# Designing a minibinder against a bacterial addiction module antidote protein

Target sequence: MAKERTYKTLDESEEMYYRNHPDEIDEYLATAFEEYARDGCTAALFAQLRMIARVKGVSTLAQETGITRNGIQKALSENGNPKFESINAIMNAMGYRLTPQKLDVHAK

Starting binder: MSEEEEILNEEAREFRRELQRRLRSILRQHGYDEELKKKIDQLYDKYENGEIDDEEADRKADEIEEEFDQ

Structure prediction before any mutation:
Amino acid sequence: MAKERTYKTLDESEEMYYRNHPDEIDEYLATAFEEYARDGCTAALFAQLRMIARVKGVSTLAQETGITRNGIQKALSENGNPKFESINAIMNAMGYRLTPQKLDVHAK
Amino acid sequence: MSEEEEILNEEAREFRRELQRRLRSILRQHGYDEELKKKIDQLYDKYENGEIDDEEADRKADEIEEEFDQ
Repeated sequence: MAKERTYKTLDESEEMYYRNHPDEIDEYLATAFEEYARDGCTAALFAQLRMIARVKGVSTLAQETGITRNGIQKALSENGNPKFESINAIMNAMGYRLTPQKLDVHAK
Repeated sequence: MSEEEEILNEEAREFRRELQRRLRSILRQHGYDEELKKKIDQLYDKYENGEIDDEEADRKADEIEEEFDQ
């Protein structure tokens, strides 16, 4: 049985911050993918994408992708196992194109 | 708003982002352990409410990290 919370979670605090600073979303997502590239932690990446999806509007993303609202939430859940096509569609709806970056292009 | 106030606001935002990133890194190191997540959420809530400052937040993050690295 769940207890009533007396505090905001880290994710809820981040969501509120980025609603008020949408110009910082680009850097946030770039960092999230950089961190994922280093350690392969899918749970962390999906938590970050889930938060930004809520900031941008899950219903809006659903309309643009053709994926249901529940489908988006499930794809990005802690236990989600989405197809790459779903992640790509969600990122495109957020305004991002997934492209490879050669590791020898920038400082390592 | 003064130039000094604007600079301080930017510095506070930068520390906030780095703290968030650090706390998420601790979570990812331990598979988003439920007890760890609760401690991290509580730490950040106190920081955001102004109950602890930057140095205290770093120290408490150190303490949490040490506890779960055992």

The site on this antidote protein combines a loop near its N terminus, including Y7, K8 and T9, with helical surfaces bearing tyrosines and acidic residues. The 70-residue binder meets it mainly through helices 1 and 2. All structures and effects on binding described here come from computer modelling, and none has been measured. Each design is built from, and compared with, the best so far, called the incumbent.

## The middle of helix 1

Q: What happens when the starting binder receives R24→H, in helix 1?

A: Predicted binding is greatly improved. The arginine forms a salt bridge with target E14 and rests against target Q48. Histidine stays against Q48, hydrogen-bonds to E14 and adds packing on target L10. Nearby, binder Q20 gains hydrogen bonds to target E14 and Y18, while binder D45 pairs with target K8, although a few other contacts lapse. The compact ring may fit better and let Q20 settle. This design becomes the incumbent.

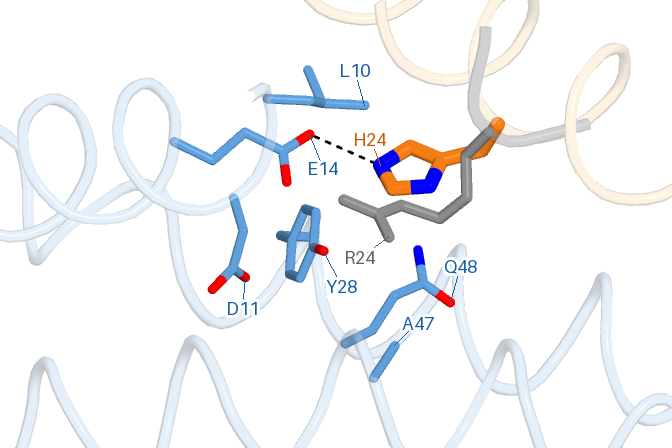
Binder R24→H near target L10, E14 and Q48, with the old side chain in gray, the new one in orange and target residues in blue. In every panel, a dashed line is a polar contact in that particular model; the text goes by what most predictions agree on, which may be fewer bonds.

## Along both helices

Q: How does the binder fare with Y44→V in helix 2 and D53→S in a loop?

A: Predicted binding is reduced. Binder Y44 lies against target L10 and S13, whereas valine reaches only L10, and binder Q20 loses its hydrogen bonds. Position 53 makes no lasting contact in either form. The smaller side chain at 44 is the likelier cause, though this pair cannot establish that.

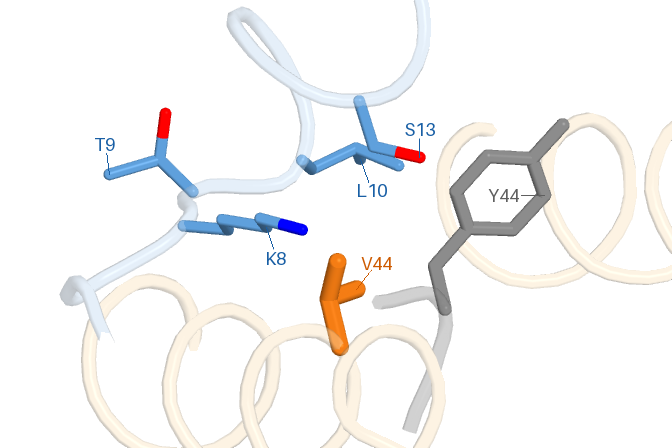
Binder Y44→V beside target L10 and S13.

Q: What does R13→Y do in helix 1?

A: It reduces predicted binding. Both side chains rest on target E24, so the direct contact explains little. Removing a positive charge beside that glutamate may matter, as may the loss of the hydrogen bond from binder Q20 to target E14.

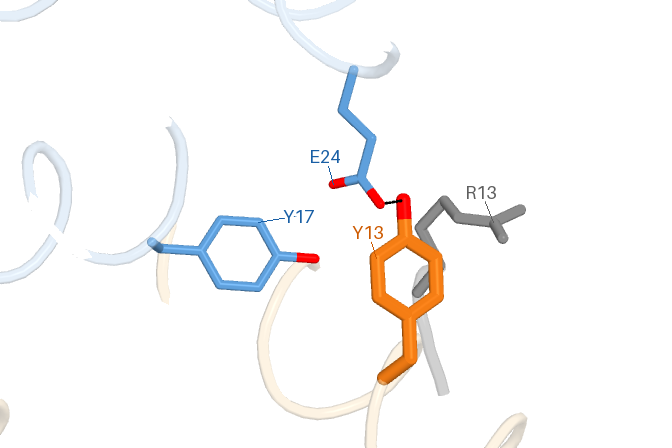
Binder R13→Y with target Y17 and E24.

Q: What follows from combining I7→L in helix 1 with Y44→V?

A: Predicted binding is reduced. Neither residue at binder position 7 holds a contact with the target. Valine at 44 touches target T9 and L10 but gives up S13, and binder Q20 again loses its hydrogen bonds.

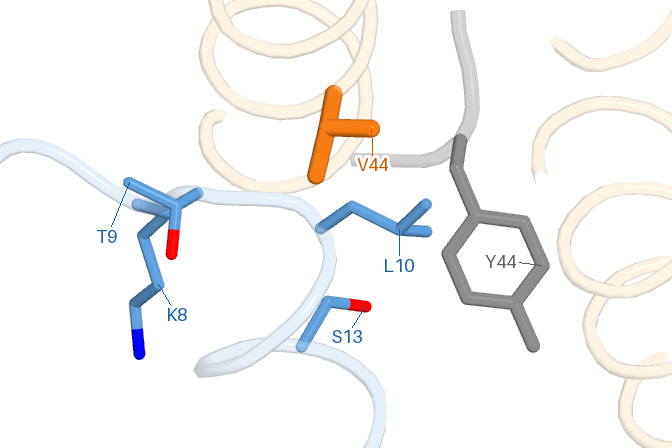
Binder Y44→V near target T9, L10 and S13.

Q: What is the effect of Y44→V alone?

A: This substitution is enough to reduce predicted binding. Valine again sits on target T9 and L10, away from S13, while binder Q20 lets go of target E14 and Y18. The long aromatic side chain probably spans a surface that a short, branched one cannot, helping to position the other helix as well. The incumbent keeps Y44.

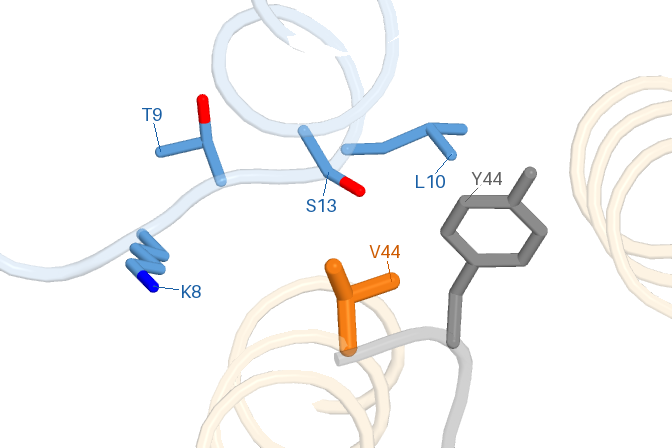
The single binder substitution Y44→V, with target K8, T9, L10 and S13.

Q: How does Q20→H, in helix 1, compare with the incumbent?

A: Predicted binding is sharply reduced. The glutamine amide hydrogen-bonds to target E14 and Y18, but histidine merely packs on target L10 and E14. The salt bridge from binder D45 to target K8 also goes. An amide on a flexible arm can both donate and accept hydrogen bonds, in a geometry the ring apparently cannot match.

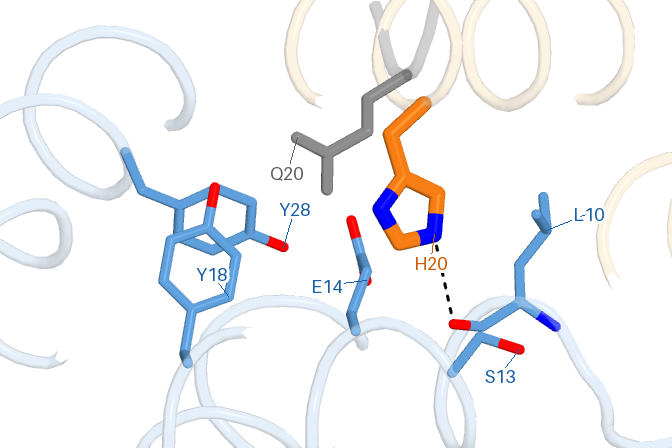
Binder Q20→H among target L10, E14 and Y18.

Q: What comes of E48→T, toward the end of helix 2?

A: Predicted binding is essentially unchanged. Binder E48 packs on target S13, which threonine only grazes, and binder R16 gains a salt bridge with target E24. These changes may offset each other. The incumbent keeps E48.

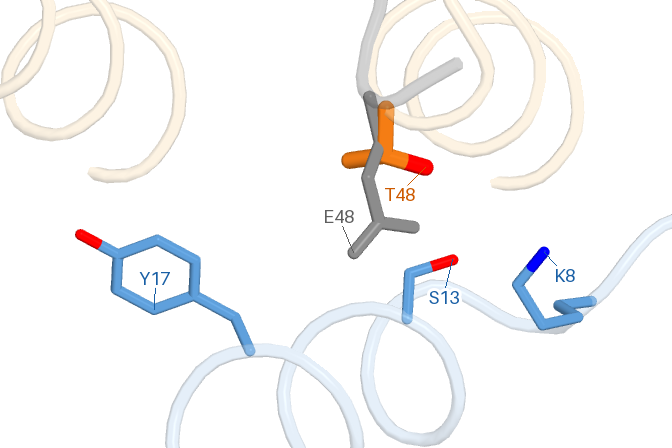
Binder E48→T near target K8, S13 and Y17.

Q: How does the interface respond to R16→L in helix 1?

A: Predicted binding is greatly reduced. Leucine packs on target Y17, as arginine does, but binder Q20 loses its hydrogen bonds and binder D45 its salt bridge with target K8. Hydrophobic contact alone seems insufficient here. Arginine's flat, charged tip may suit the tyrosine ring and the acidic surroundings better.

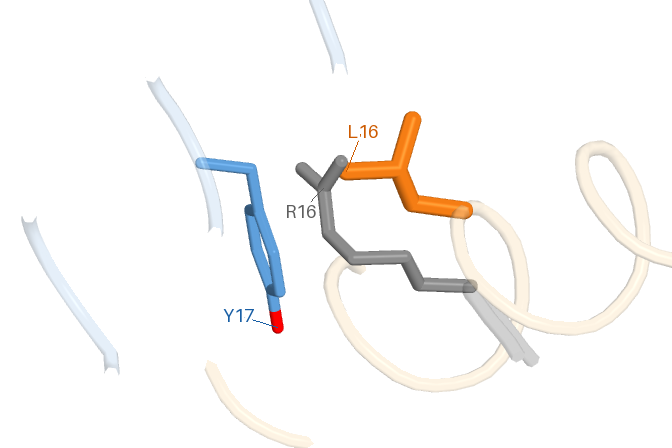
Binder R16→L against target Y17.

## The target's N-terminal loop and central helices

Q: What happens with D45→S in helix 2?

A: Predicted binding is severely reduced. Binder D45 forms salt bridges with target R5 and K8 and packs on target Y7. With serine, the model cannot place the binder reliably, so the new contacts are unknown. A short, neutral side chain presumably fails to hold this basic loop.

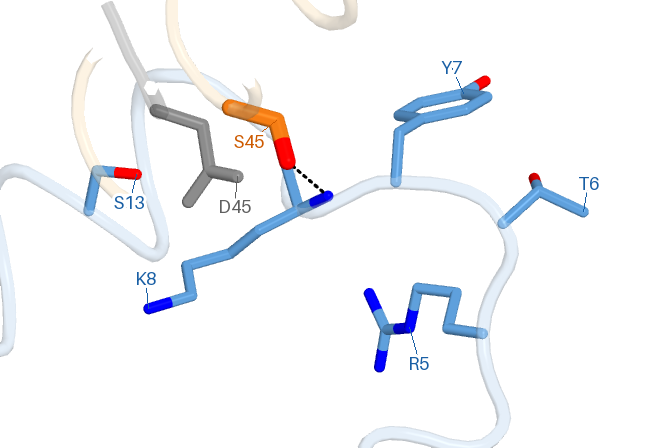
Binder D45→S by target R5, Y7 and K8.

Q: What is the result of R21→W in helix 1 together with N49→Q in helix 2?

A: Predicted binding is improved. Binder R21 has no lasting target contact, whereas tryptophan packs against target Y28, T31, A32, E35 and Q48. Position 49 only brushes target R5 and K8 in either form. Binder D45 trades its salt bridge with K8 for a hydrogen bond to that residue's backbone. The broad indole ring covering unused surface is the likely source of the gain, but neither substitution is tested alone. Both join H24 in the new incumbent.

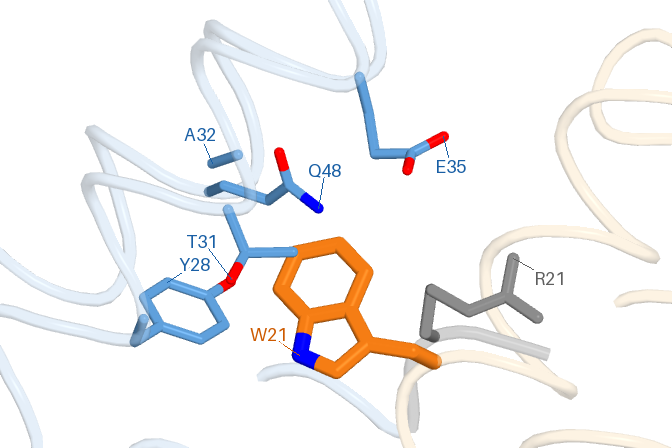
Binder R21→W with target Y28, T31, A32, E35 and Q48.

## Helix 1 and the target's tyrosines

Q: With W21 and Q49 in place, what does Q20→H do?

A: It sharply reduces predicted binding. Histidine preserves the hydrogen bond to target E14 and the packing on target E14 and Y28, but not the bond to target Y18. Binder R17 also loses its salt bridge with target E27. Engaging E14 without Y18 appears to be inadequate.

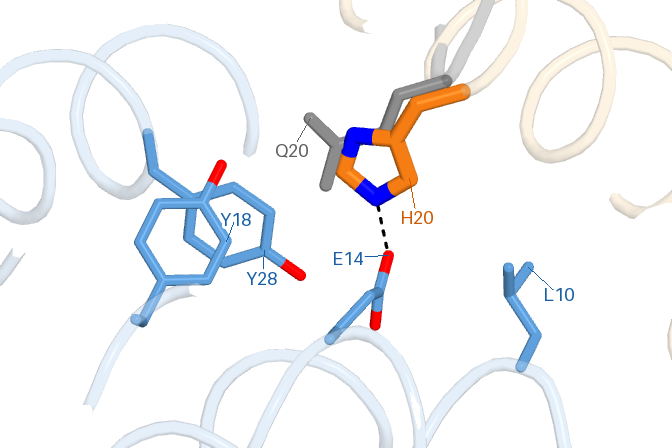
Binder Q20→H with target E14, Y18 and Y28.

Q: How do E3→L and R16→L, both in helix 1, fare together?

A: Predicted binding is reduced. Binder position 3 stays clear of the target, and L16 still packs on target Y17. Elsewhere, binder H24 loses a hydrogen bond to target Q48, and binder Y32 leaves target A44. The earlier single substitution makes R16→L the likelier cause.

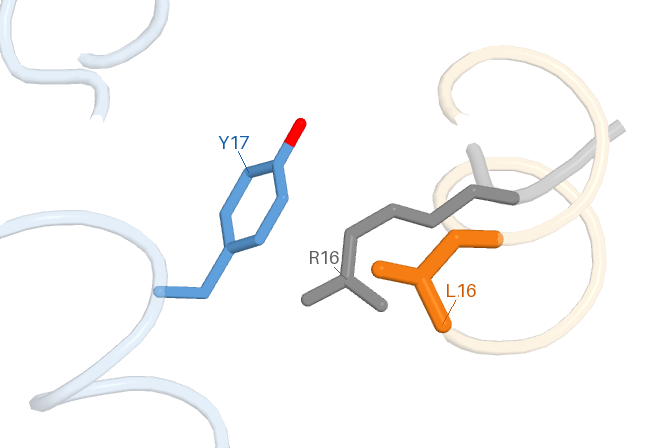
Binder R16→L next to target Y17.

Q: What if Q20→H is paired with H24→R, restoring the original residue at 24?

A: Predicted binding is greatly reduced. Binder H20 packs on target L10, E14 and Y28 without glutamine's hydrogen bonds. Binder R24 keeps the packing on target L10 and Q48, but exchanges hydrogen bonds to E14 and Q48 for a salt bridge with target D11. Neither position now bonds to E14. Because Q20→H alone causes a large drop, the share due to arginine is uncertain.

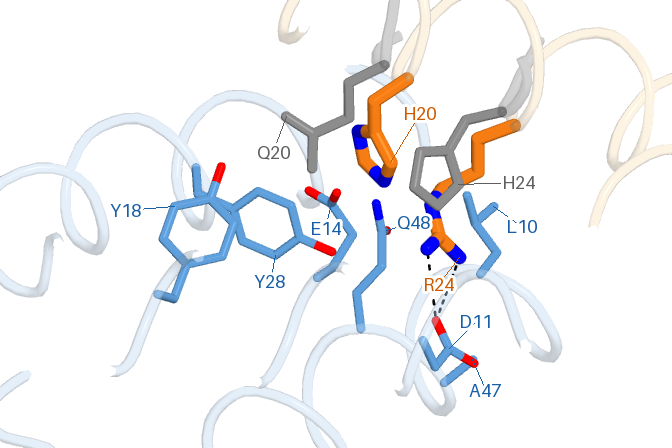
Binder Q20→H and H24→R around target L10, D11, E14, Y18 and Q48.

Q: What follows from R16→M in helix 1 plus K37→S in helix 2?

A: Predicted binding is markedly reduced. Methionine maintains the packing on target Y17, while serine loses the lysine's faint contact with target T9. The links from binder R17 to target E27 and from binder Q20 to target E14 weaken, losing a salt bridge and a hydrogen bond respectively. Like leucine, methionine lacks arginine's charge, which may explain the drop, though K37→S could contribute.

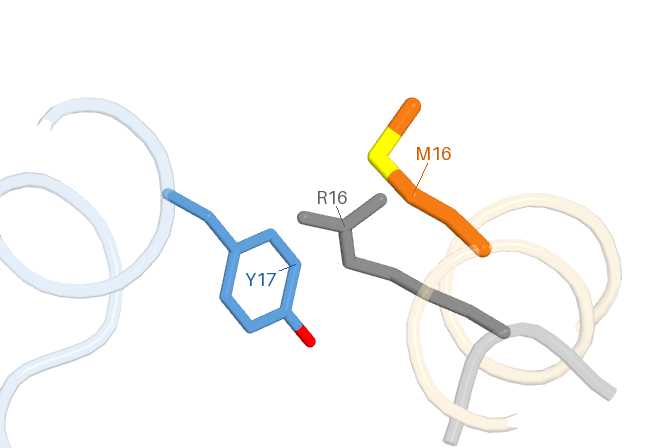
Binder R16→M beside target Y17.

Q: How does R16→L perform alongside Q42→M in helix 2?

A: Predicted binding is reduced. Each new side chain keeps its predecessor's partner, binder L16 on target Y17 and binder M42 on target Y7. Binder R13 gains a salt bridge with target E24 as binder R17 loses its own with target E27. The result fits a preference for arginine at 16 and leaves the effect of M42 unresolved.

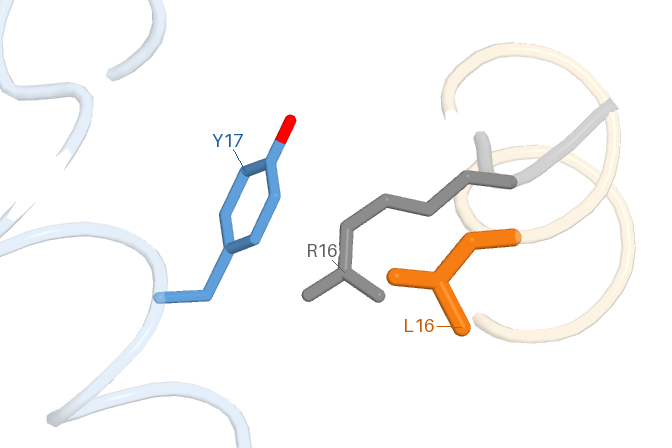
Binder R16→L and target Y17.

Q: What is the effect of R17→M, in helix 1?

A: It reduces predicted binding. Methionine packs on target E27 but cannot form the arginine's salt bridge. A new bridge from binder R16 to target E24 apparently does not compensate, suggesting that positive charge is useful at 17 too.

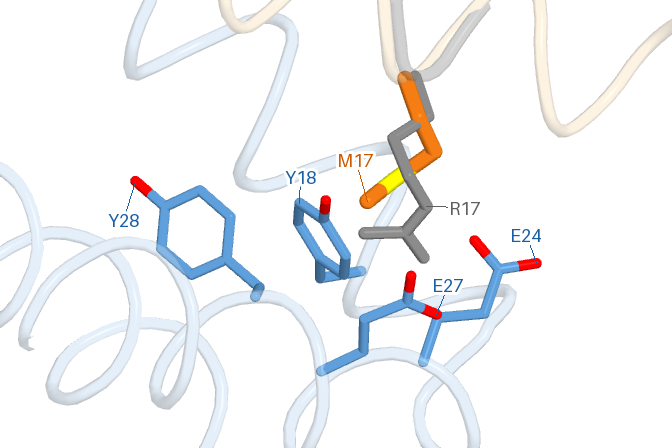
Binder R17→M near target E24 and E27.

## The surface around target S13

Q: What does E48→T do in the incumbent carrying W21, H24 and Q49?

A: Predicted binding is improved. Here binder E48 only skims target S13 and Y17, and threonine just brushes S13. Binder R16 gains a hydrogen bond to target Y17 and a salt bridge with target E24, while binder H24 loses its hydrogen bond to target Q48. Removing the glutamate may free R16 to engage the target. However, the same salt bridge appears in the earlier E48→T design without a benefit, so the gain seems to depend on context. T48 enters the incumbent.

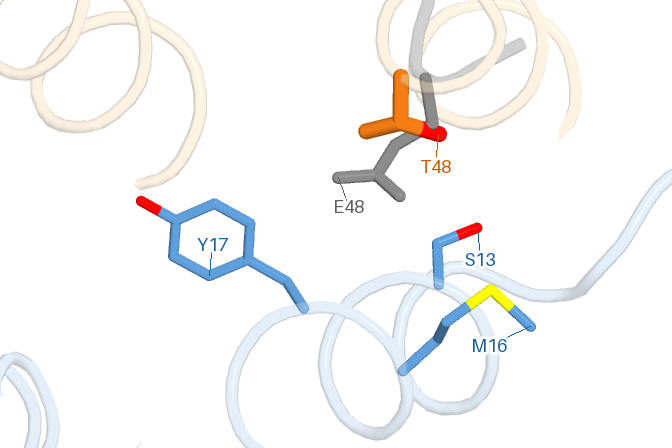
Binder E48→T near target S13 and Y17.

Q: What happens when Q20→H and Y44→V are made together?

A: Predicted binding is sharply reduced. Binder H20 abandons the hydrogen bonds to target E14 and Y18, bonding instead to target S13, which V44 no longer covers. Binder R16 loses its hydrogen bond to target Y17 and its salt bridge with target E24. Each substitution is unfavorable alone in earlier designs, and the new contacts do not appear to replace the old network.

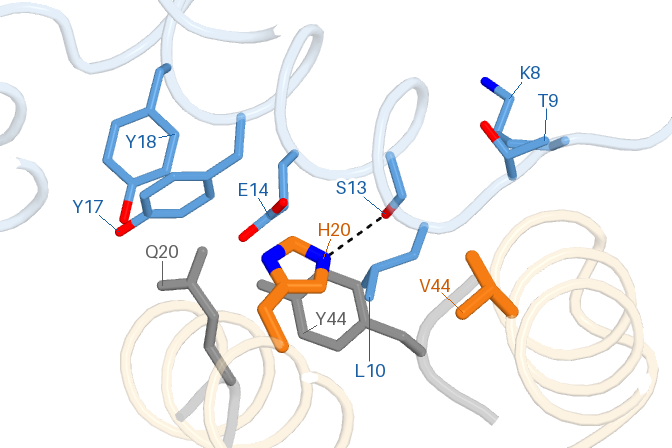
Binder Q20→H and Y44→V with target L10, S13, E14 and Y18.

## What the target wants from a binder

The best design carries R21→W, R24→H, E48→T and N49→Q. Its interface is modelled with confidence, and its predicted binding is greatly improved over the start.

Final binder: MSEEEEILNEEAREFRRELQWRLHSILRQHGYDEELKKKIDQLYDKYTQGEIDDEEADRKADEIEEEFDQ

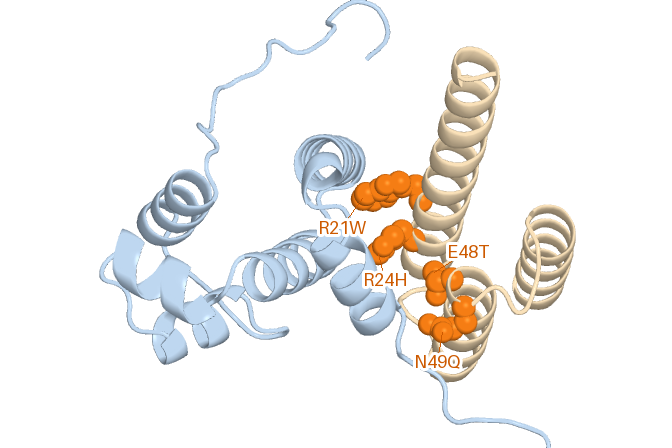
The whole final complex, with the target in pale blue, the binder in pale orange and side chains that differ from the start as orange spheres.

On binder helix 1, the predictions favor Q20 bonding to target E14 and Y18, with a compact H24 against target L10 and E14. They favor arginines at 16 and 17, facing target Y17, E24 and E27. A large aromatic at 21 appears to suit the patch around target Y28, T31 and A32, although it is only tested together with Q49. Binder R28 pairs with target D39 in the final model, but is never varied.

On helix 2, the predictions favor an acidic D45 against the target's R5–K8 loop and an aromatic Y44 across target L10 and S13. Threonine at 48 helps in the later background and is neutral in the earlier one.

The models argue against histidine at binder position 20, serine at 45, valine at 44, tyrosine at 13, and hydrophobic replacements for arginines 16 and 17. Several of these keep touching the target while the surrounding hydrogen bonds and salt bridges come apart, so the predictions favor added packing that leaves this polar network in place.